# A minibinder against a Marinicella thioredoxin

The surface this binder covers, on a thiol-disulfide isomerase/thioredoxin from Marinicella, runs from an exposed tryptophan across a hydrophobic patch, with charged residues along its edge. The binder is 77 residues long and lays two helices over it. Nothing here has been made or assayed, so every structure and binding effect is a prediction.

Target sequence: MCSIQSSKADNAVALQYVDYEQWTTQLAQYPDKIVVVDFWATWCSSCLERFPHMVTMNKNFQNKGIQFVSMLLEDPQEPEAIERAERFLNKQFTTEPNSGFDHYFMTENLMISFEKLDLIGIPAVFIYDRQGQLAHRLTGDNPNNQFSEQDIENALNQMLSNGQ

Starting binder: DEDEDEDEDEKERKEASERILIYLANAYIDAEAAGNDKAAERVAHFMQMVMQNNDFSPDEVQFLRDYLDERRRERNQ

In silico complex, binder last:
């Protein structure tokens, strides 16, 4: 399965375009997996700073039944924003190919997306248990009390210890 | 040069943050006009997070406030 475009695209990240209903369907199609959803955008500097840690966590938690997901939240009527996001993602996987980390773009109107996802803003990380239930909701609702990468790791380790 | 590439990336991110703030400001005004206080509060908190995440200066914040006031005046005839 090799072509000239394929060789350059071996490390390329494919954004999967979903509306909210398609996303909820896809979430249900990760059976028996803890699902970690990283909500991000190219204007969110703290999201960009955290993303390499999410790549590292995906690697470190391999074979533990955890699905990492990034959910891009940008204005769907601004194609340059989506192009910026693709450049960022491809840069994250230049040295090592993306493995098991799924990347989505929410295609709905941005404010409708925040309402349906019950997000006030980003950065935010949602962690669903193996039964598809929201177990941890890590948000920056208070700018002076933001969550850290350690909070994400702690949540995952707690869930693995409890059989969740 | 690496310094020029980093400056261009920072400028692009800042410009993107300015564009999303204008988007949010318009959404805020729409929520106000619809009488949807819950939506307006959600958008306002999001705007504050964007400004803090990108180190907007007091002058930049004031520009955004002036933008909002002008949009309100335009809507109220």
């Amino acid at each position: 399965m090799c072509s000239i475009q394929s060789s350059k695209a071996d490390n390329a990240v494919a954004l999967q375009y979903v509306d909210y209903e398609q996303w909820t369907t896809q979430l249900a199609q990760y059976p028996d997996k803890i699902v970690v959803v990283d909500f991000w955008a190219t204007w969110c500097s703290s999201c960009l700073e955290r993303f390499p840690h999410m790549v590292t966590m995906n690697k470190n938690f391999q074979n533990k039944g955890i699905q990492f997901v990034s959910m891009l939240l940008e204005d769907p009527q601004e194609p340059e924003a989506i192009e910026r996001a693709e450049r960022f993602l491809n840069k994250q996987f230049t040295t090592e190919p993306n493995s098991g980390f799924d990347h989505y773009f929410m295609t709905e109107n941005l404010m409708i997306s925040f309402e349906k996802l019950d997000l006030i803003g980003i950065p935010a990380v949602f962690i669903y248990d193996r039964q598809g239930q929201l177990a941890h909701r890590l948000t920056g609702d208070n700018p002076n009390n933001q969550f850290s990468e350690q909070d994400i790791e702690n949540a995952l380790n707690q869930m693995l210890s409890n059989g969740q | 040069d690496e310094d020029e590439d980093e400056d261009e990336d920072e400028k692009e991110r800042k410009e993107a943050s300015e564009r999303i703030l204008i988007y949010l400001a318009n959404a805020y005004i729409d929520a106000e006009a619809a009488g949807n206080d819950k939506a307006a509060e959600r958008v306002a908190h999001f705007m504050q997070m964007v400004m803090q995440n990108n180190d907007f200066s007091p002058d930049e914040v004031q520009f955004l406030r002036d933008y909002l006031d002008e949009r309100r005046r335009e809507r109220n005839q």

Each design mutates the incumbent, the best binder so far, and is compared with it.

## Around target Trp43 and Met111

Carrying p.Glu12Gln/p.Ile20Met/p.Arg42Phe/p.Phe46Gln, the binder forms a weaker predicted interaction than the incumbent. In the starting binder, Glu12 makes a salt bridge with target Arg87, Ile20 touches target Trp43, Arg42 bonds to the target backbone and Asp118, and Phe46 lies against target Trp43, Met111 and Phe114. The variant cannot be placed reliably, and lost charges and lost hydrophobic packing are both plausible causes.

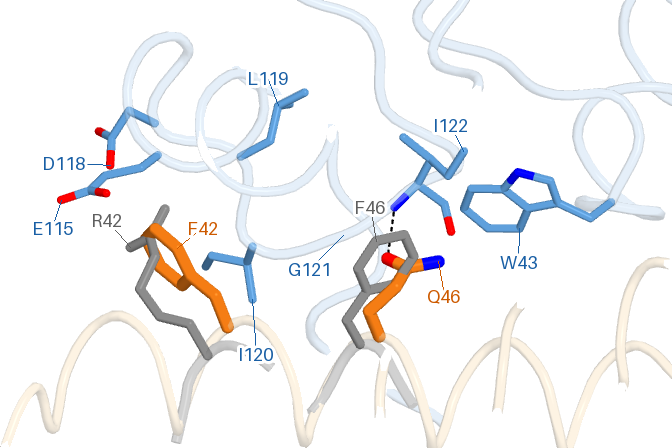
Binder p.Phe46Gln/p.Arg42Phe near target Trp43 and Asp118 to Ile122, with old side chains gray, new ones orange and target residues blue. Throughout, dashed lines are the polar contacts of just the one model drawn; only those that persist from model to model count as bonds in the text.

In the p.Ile20Val variant, modelled binding is about as strong as in the incumbent. Valine still reaches target Trp43, so isoleucine's extra carbon seems dispensable. The starting binder stays.

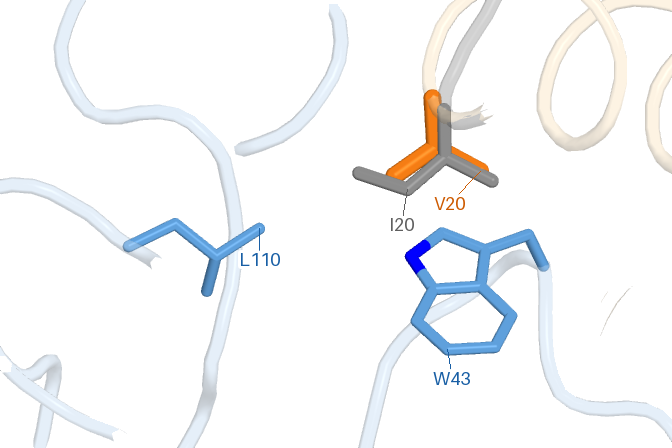
Binder p.Ile20Val beside target Trp43 and Leu110.

The p.Leu24Tyr variant brings a large loss of predicted affinity. Binder Leu24 rests against target Met111, and with tyrosine there no dependable pose emerges. Because this mutation stands alone, the loss belongs to it; the larger, rigid ring probably does not fit.

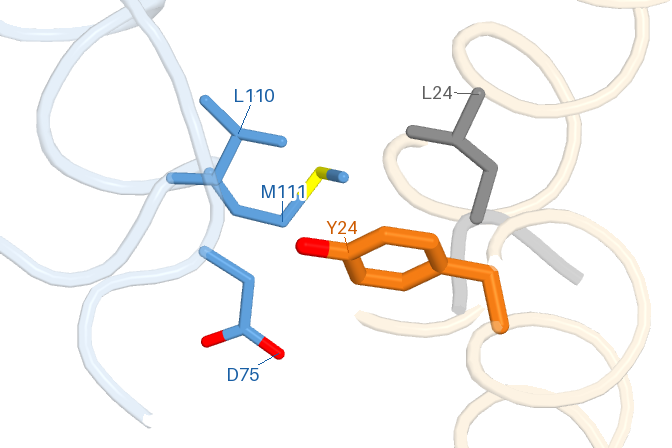
Binder p.Leu24Tyr with target Asp75, Leu110 and Met111.

The p.Met49Phe/p.Asn53Gln variant, set against the incumbent, is predicted to bind about equally well. On the second helix, Phe49 trades methionine's contact with target Gly121 for Pro123, Asp141 and Pro143. Binder Gln53 keeps a hydrogen bond to target Ser45 but gives up Ser46. The changes may offset each other, and neither is kept.

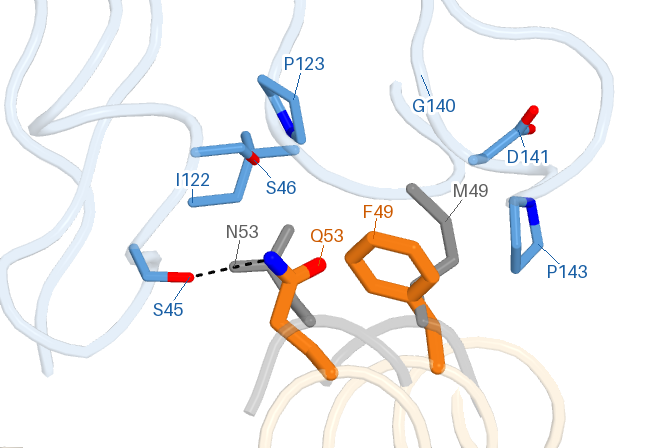
Binder p.Met49Phe/p.Asn53Gln with target Ser45, Ser46, Pro123, Asp141 and Pro143.

Variant p.Arg19Lys/p.Tyr23His/p.Arg42Ala/p.Val50Lys is predicted to lower affinity sharply. In the incumbent, Arg19 pairs with target Glu78, while Tyr23 covers target Asp75, Leu110 and Met111 and hydrogen-bonds to Asn109. The variant shrinks that ring, removes binder Arg42's bonding group and puts a charge where Val50 meets target Trp43. Its placement is too uncertain to separate these effects.

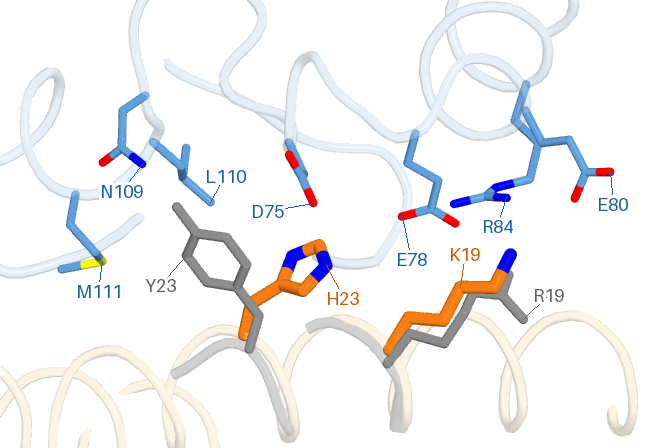
Binder p.Tyr23His/p.Arg19Lys, overlaid on the earlier design's pose, near target Asp75, Glu78, Asn109 and Met111.

Carrying p.Arg13Met/p.Leu24Glu, the binder is expected to hold the target far more weakly than the incumbent does. Binder Arg13 had touched target Ser45, and Leu24 target Met111; the new contacts cannot be read reliably. Burying a carboxylate against methionine is a likely cost, though this pair does not isolate it.

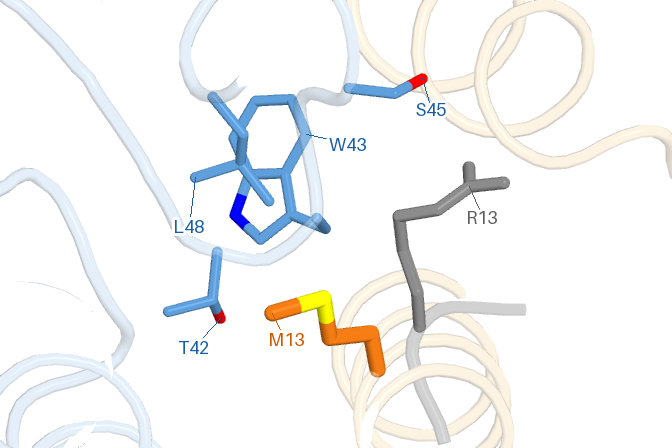
Binder p.Arg13Met with target Thr42, Trp43, Ser45 and Leu48.

## Across both helices

In the p.Arg19Tyr/p.Ile20Val/p.Phe46Met/p.Asn53Asp variant, predicted binding is far stronger than in the incumbent. Binder Tyr19 replaces the salt bridge to target Glu78 with packing against Glu78 and Asp75, plus a hydrogen bond to Asp75. It also removes a positive charge from beside target Arg84, which binder Ala16 now touches. Flexible Met46 leaves target Trp43, keeps Met111 and Phe114, and reaches Ile120.

Binder Asp53 hydrogen-bonds to the backbone of target Ser45 and Ser46. These sit at the start of a helix, where free amide groups generally welcome a carboxylate. Val20 still touches target Trp43 and made little difference alone, so the gain probably comes from among the other three. All four mutations enter the new incumbent.

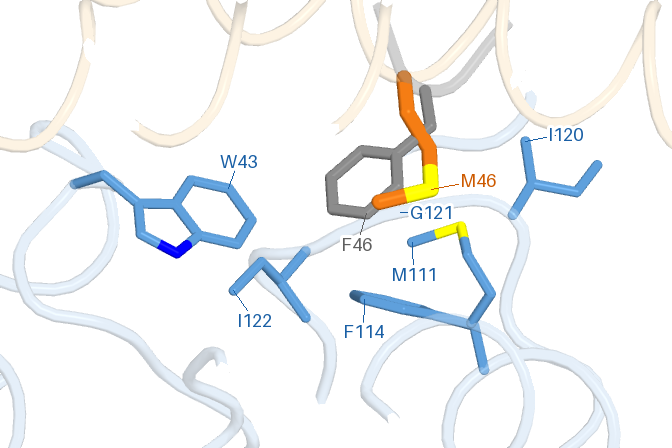
Binder p.Phe46Met among target Trp43, Met111, Phe114 and Ile120.

The p.Val20Tyr/p.Leu24Thr/p.Val43Asp/p.Val50Ala variant leaves predicted affinity roughly level. Binder Tyr20 spans target Trp43 and Leu110, Thr24 still meets target Met111, and Asp43 only grazes it, as valine did. Binder Ala50 no longer reaches target Trp43, and Arg42 loses its bond to the backbone of target Leu119. Added packing may balance these losses, and the incumbent stays.

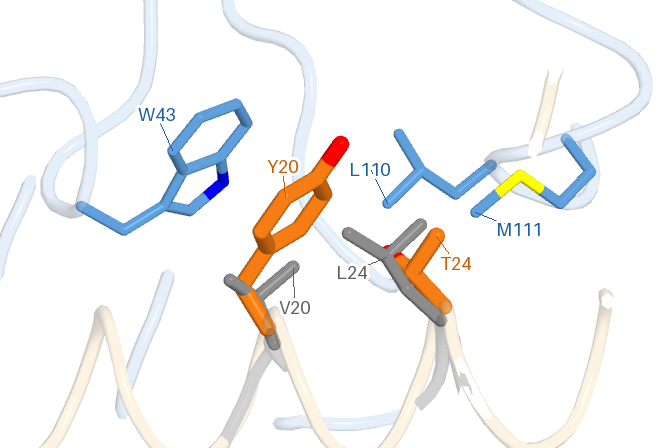
Binder p.Val20Tyr/p.Leu24Thr with target Trp43, Leu110 and Met111.

## The first helix and the charged edge

The p.Glu12Gln/p.Ala16Phe/p.Tyr19Ile/p.Ala27Ile variant, set against the incumbent, is a far weaker binder in the model, with no trustworthy pose. It gives up the charge facing target Arg87 and the hydroxyl bonding to target Asp75. It also enlarges binder Ala16, tucked against target Trp43 and Arg84, and Ala27, beside target Met111. Crowding at position 16 is one possible cause among several.

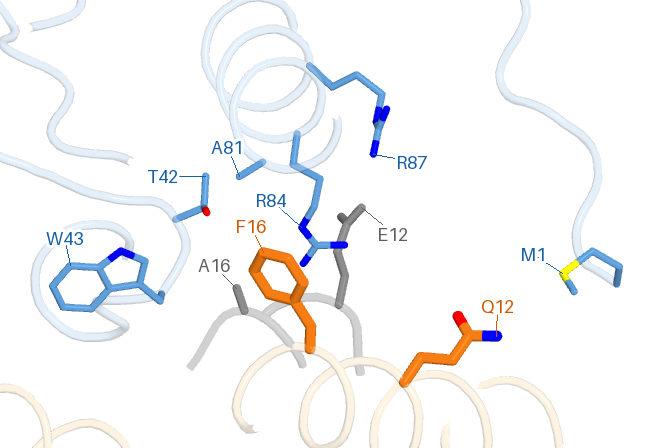
Binder p.Ala16Phe/p.Glu12Gln near target Thr42, Trp43, Arg84 and Arg87.

Variant p.Glu12Asp is predicted to enhance affinity. Aspartate keeps both the packing on target Arg84 and the salt bridge to Arg87, while binder Ala16 gains contact with target Thr42. The shorter acid may let the helix settle closer. This design becomes the incumbent.

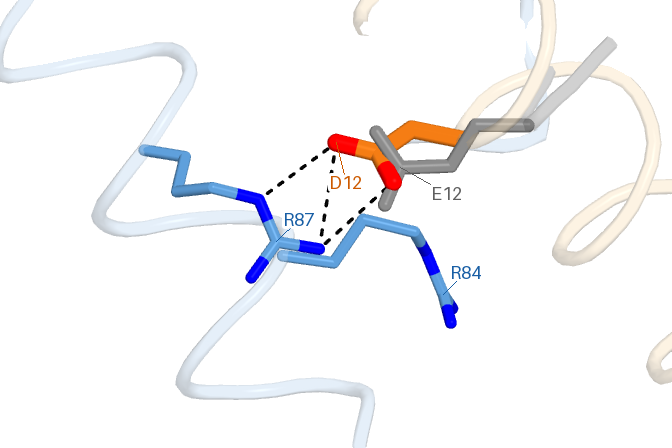
Binder p.Glu12Asp facing target Arg84 and Arg87.

Carrying p.Asp9Pro/p.Arg13Met, the binder makes a weaker modelled interaction than the incumbent. Proline loses the salt bridge to target Lys91 and may disturb the helix. Binder Met13 keeps target Ser45 and adds Leu48, while Asp53 swaps a backbone bond at target Ser46 for a bond to Ser45. The extra packing apparently does not cover the losses.

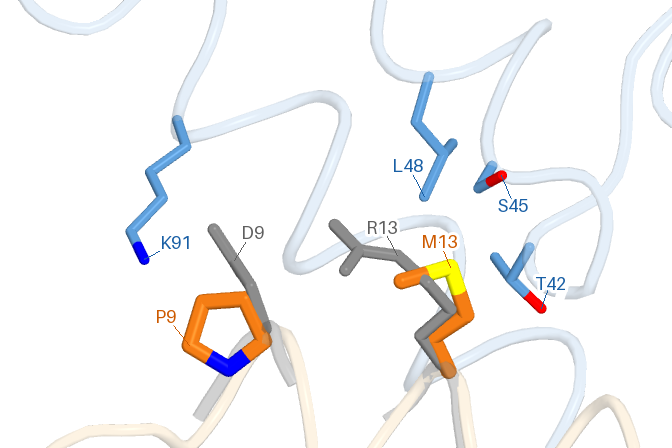
Binder p.Arg13Met/p.Asp9Pro with target Ser45, Leu48 and Lys91.

In the p.Glu8Tyr/p.Arg13His/p.Ala16Gln/p.Ala27Ile variant, computed binding is much weaker than in the incumbent. Binder Gln16 hydrogen-bonds to target Thr42 and Arg84, and Ile27 packs against target Met111, but Tyr8 and His13 find no lasting partner. The whole binder shifts: its second helix gains some packing, while Asp9 loses target Lys91 and Tyr23 loses target Asn109 and Met111. New hydrogen bonds seem to be poor compensation for displacing established contacts.

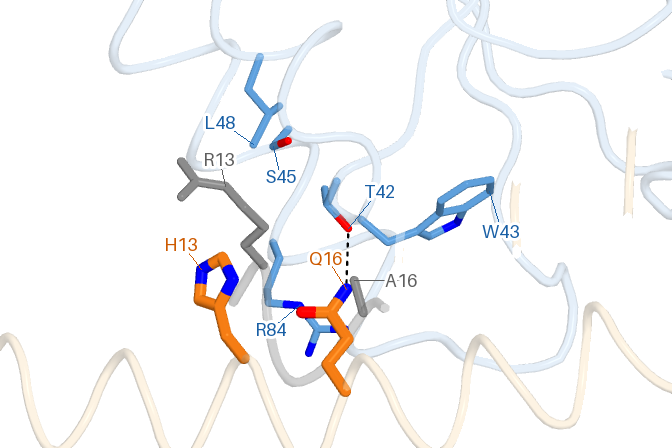
Binder p.Ala16Gln/p.Arg13His near target Thr42, Trp43, Ser45 and Arg84.

The p.Asp12Gly variant gives a loss of predicted affinity. Glycine cannot pair with target Arg87 and only brushes Arg84, and binder Ala16 loses target Thr42. The missing charge is a likely cause, although glycine also tends to loosen helices.

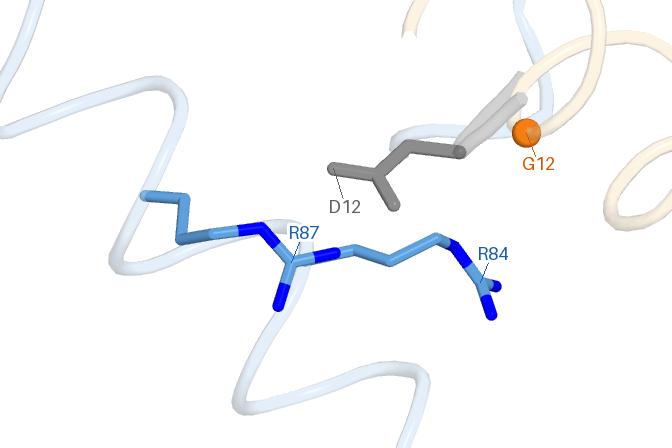
Binder p.Asp12Gly opposite target Arg84 and Arg87.

The p.Arg13Glu/p.Tyr19Arg/p.Ala27Gly/p.Arg42Glu variant, set against the incumbent, is expected to bind far more weakly. Binder Arg19 regains the salt bridge to target Glu78 but forfeits tyrosine's hold on Asp75. Glu13 leaves target Ser45, Gly27 loses a slight touch on target Met111, and Glu42 cannot donate arginine's hydrogen bond to the backbone of target Leu119. Binder Ala16 also loses target Thr42 and Arg84, so the damage looks widely spread.

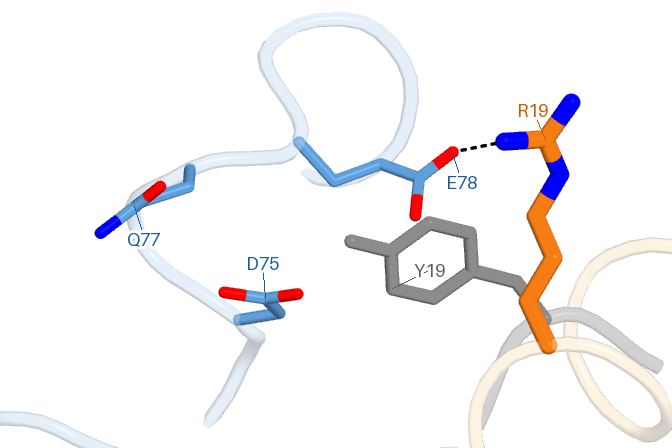
Binder p.Tyr19Arg beside target Asp75, Gln77 and Glu78.

Variant p.Asp12His is modelled as affinity-lowering. Histidine hydrogen-bonds to target Arg87, but the salt bridge and the packing on Arg84 go, as does binder Ala16's contact with target Thr42. Together with the glycine result, this suggests that the site prefers a negative charge.

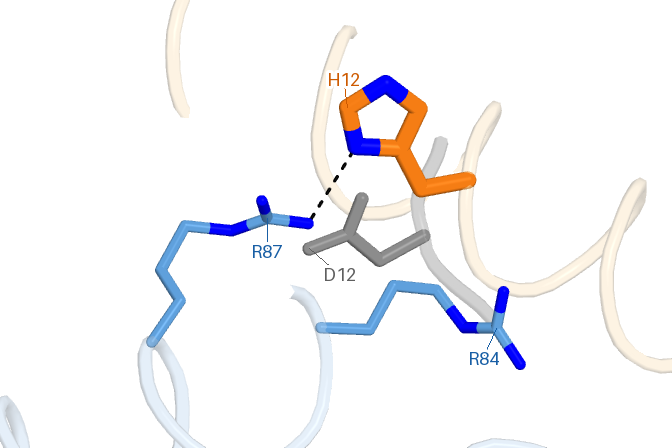
Binder p.Asp12His with target Arg84 and Arg87.

Carrying p.Asp5Gly/p.Ala27His, the binder forms a stronger predicted interaction than the incumbent. Position 5 bonds to target Lys91 through its backbone, so glycine preserves that link. Binder His27 packs against target Met111, which alanine hardly reached, and Met49 gains target Ile120. Fuller coverage of the patch may explain the gain, but neither mutation is isolated. Both are kept.

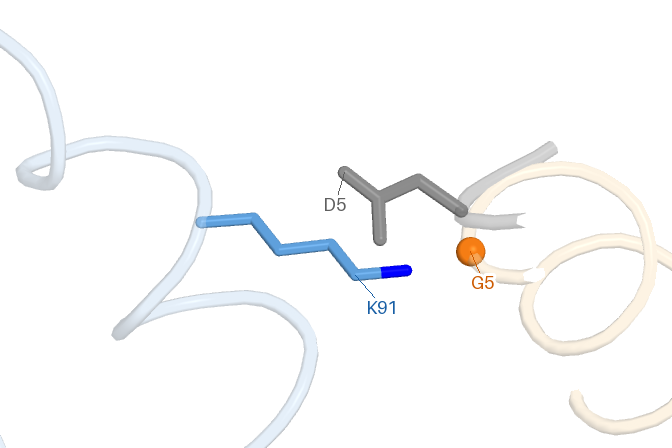
Binder p.Asp5Gly beside target Lys91.

## The whole interface

The best design carries p.Asp5Gly/p.Glu12Asp/p.Arg19Tyr/p.Ile20Val/p.Ala27His/p.Phe46Met/p.Asn53Asp. It has a confidently modelled interface and is predicted to bind far better than the starting binder.

Final binder: DEDEGEDEDEKDRKEASEYVLIYLANHYIDAEAAGNDKAAERVAHMMQMVMQDNDFSPDEVQFLRDYLDERRRERNQ

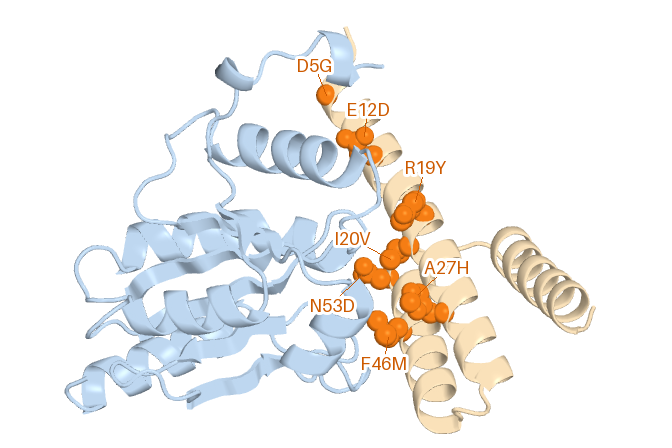
The final complex, with the target pale blue, the binder pale orange and side chains that differ from the start shown as orange spheres.

Along the charged edge, the predictions favor acids at binder positions 9 and 12, facing target Lys91 and Arg87. The clearest evidence is at 12, where aspartate outperforms glutamate, glycine and histidine.

In the center, they favor packing around target Trp43 from binder Ala16, Val20 and Val50, and over target Met111, Phe114 and Ile120 from binder Tyr23, His27 and Met46. At the polar margins, the preferred set is binder Tyr19 at target Asp75, Arg42 donating to the target backbone, and Asp53 at target Ser45 and Ser46. Most of these preferences rest on combined mutations, and positions 20 and 50 appear to allow some change in size.

The predictions argue against tyrosine at binder position 24 and against losing the charge at 12. More tentatively, they disfavor bulk at 16, proline at 9, charges at 24 or 50, and replacing Arg42.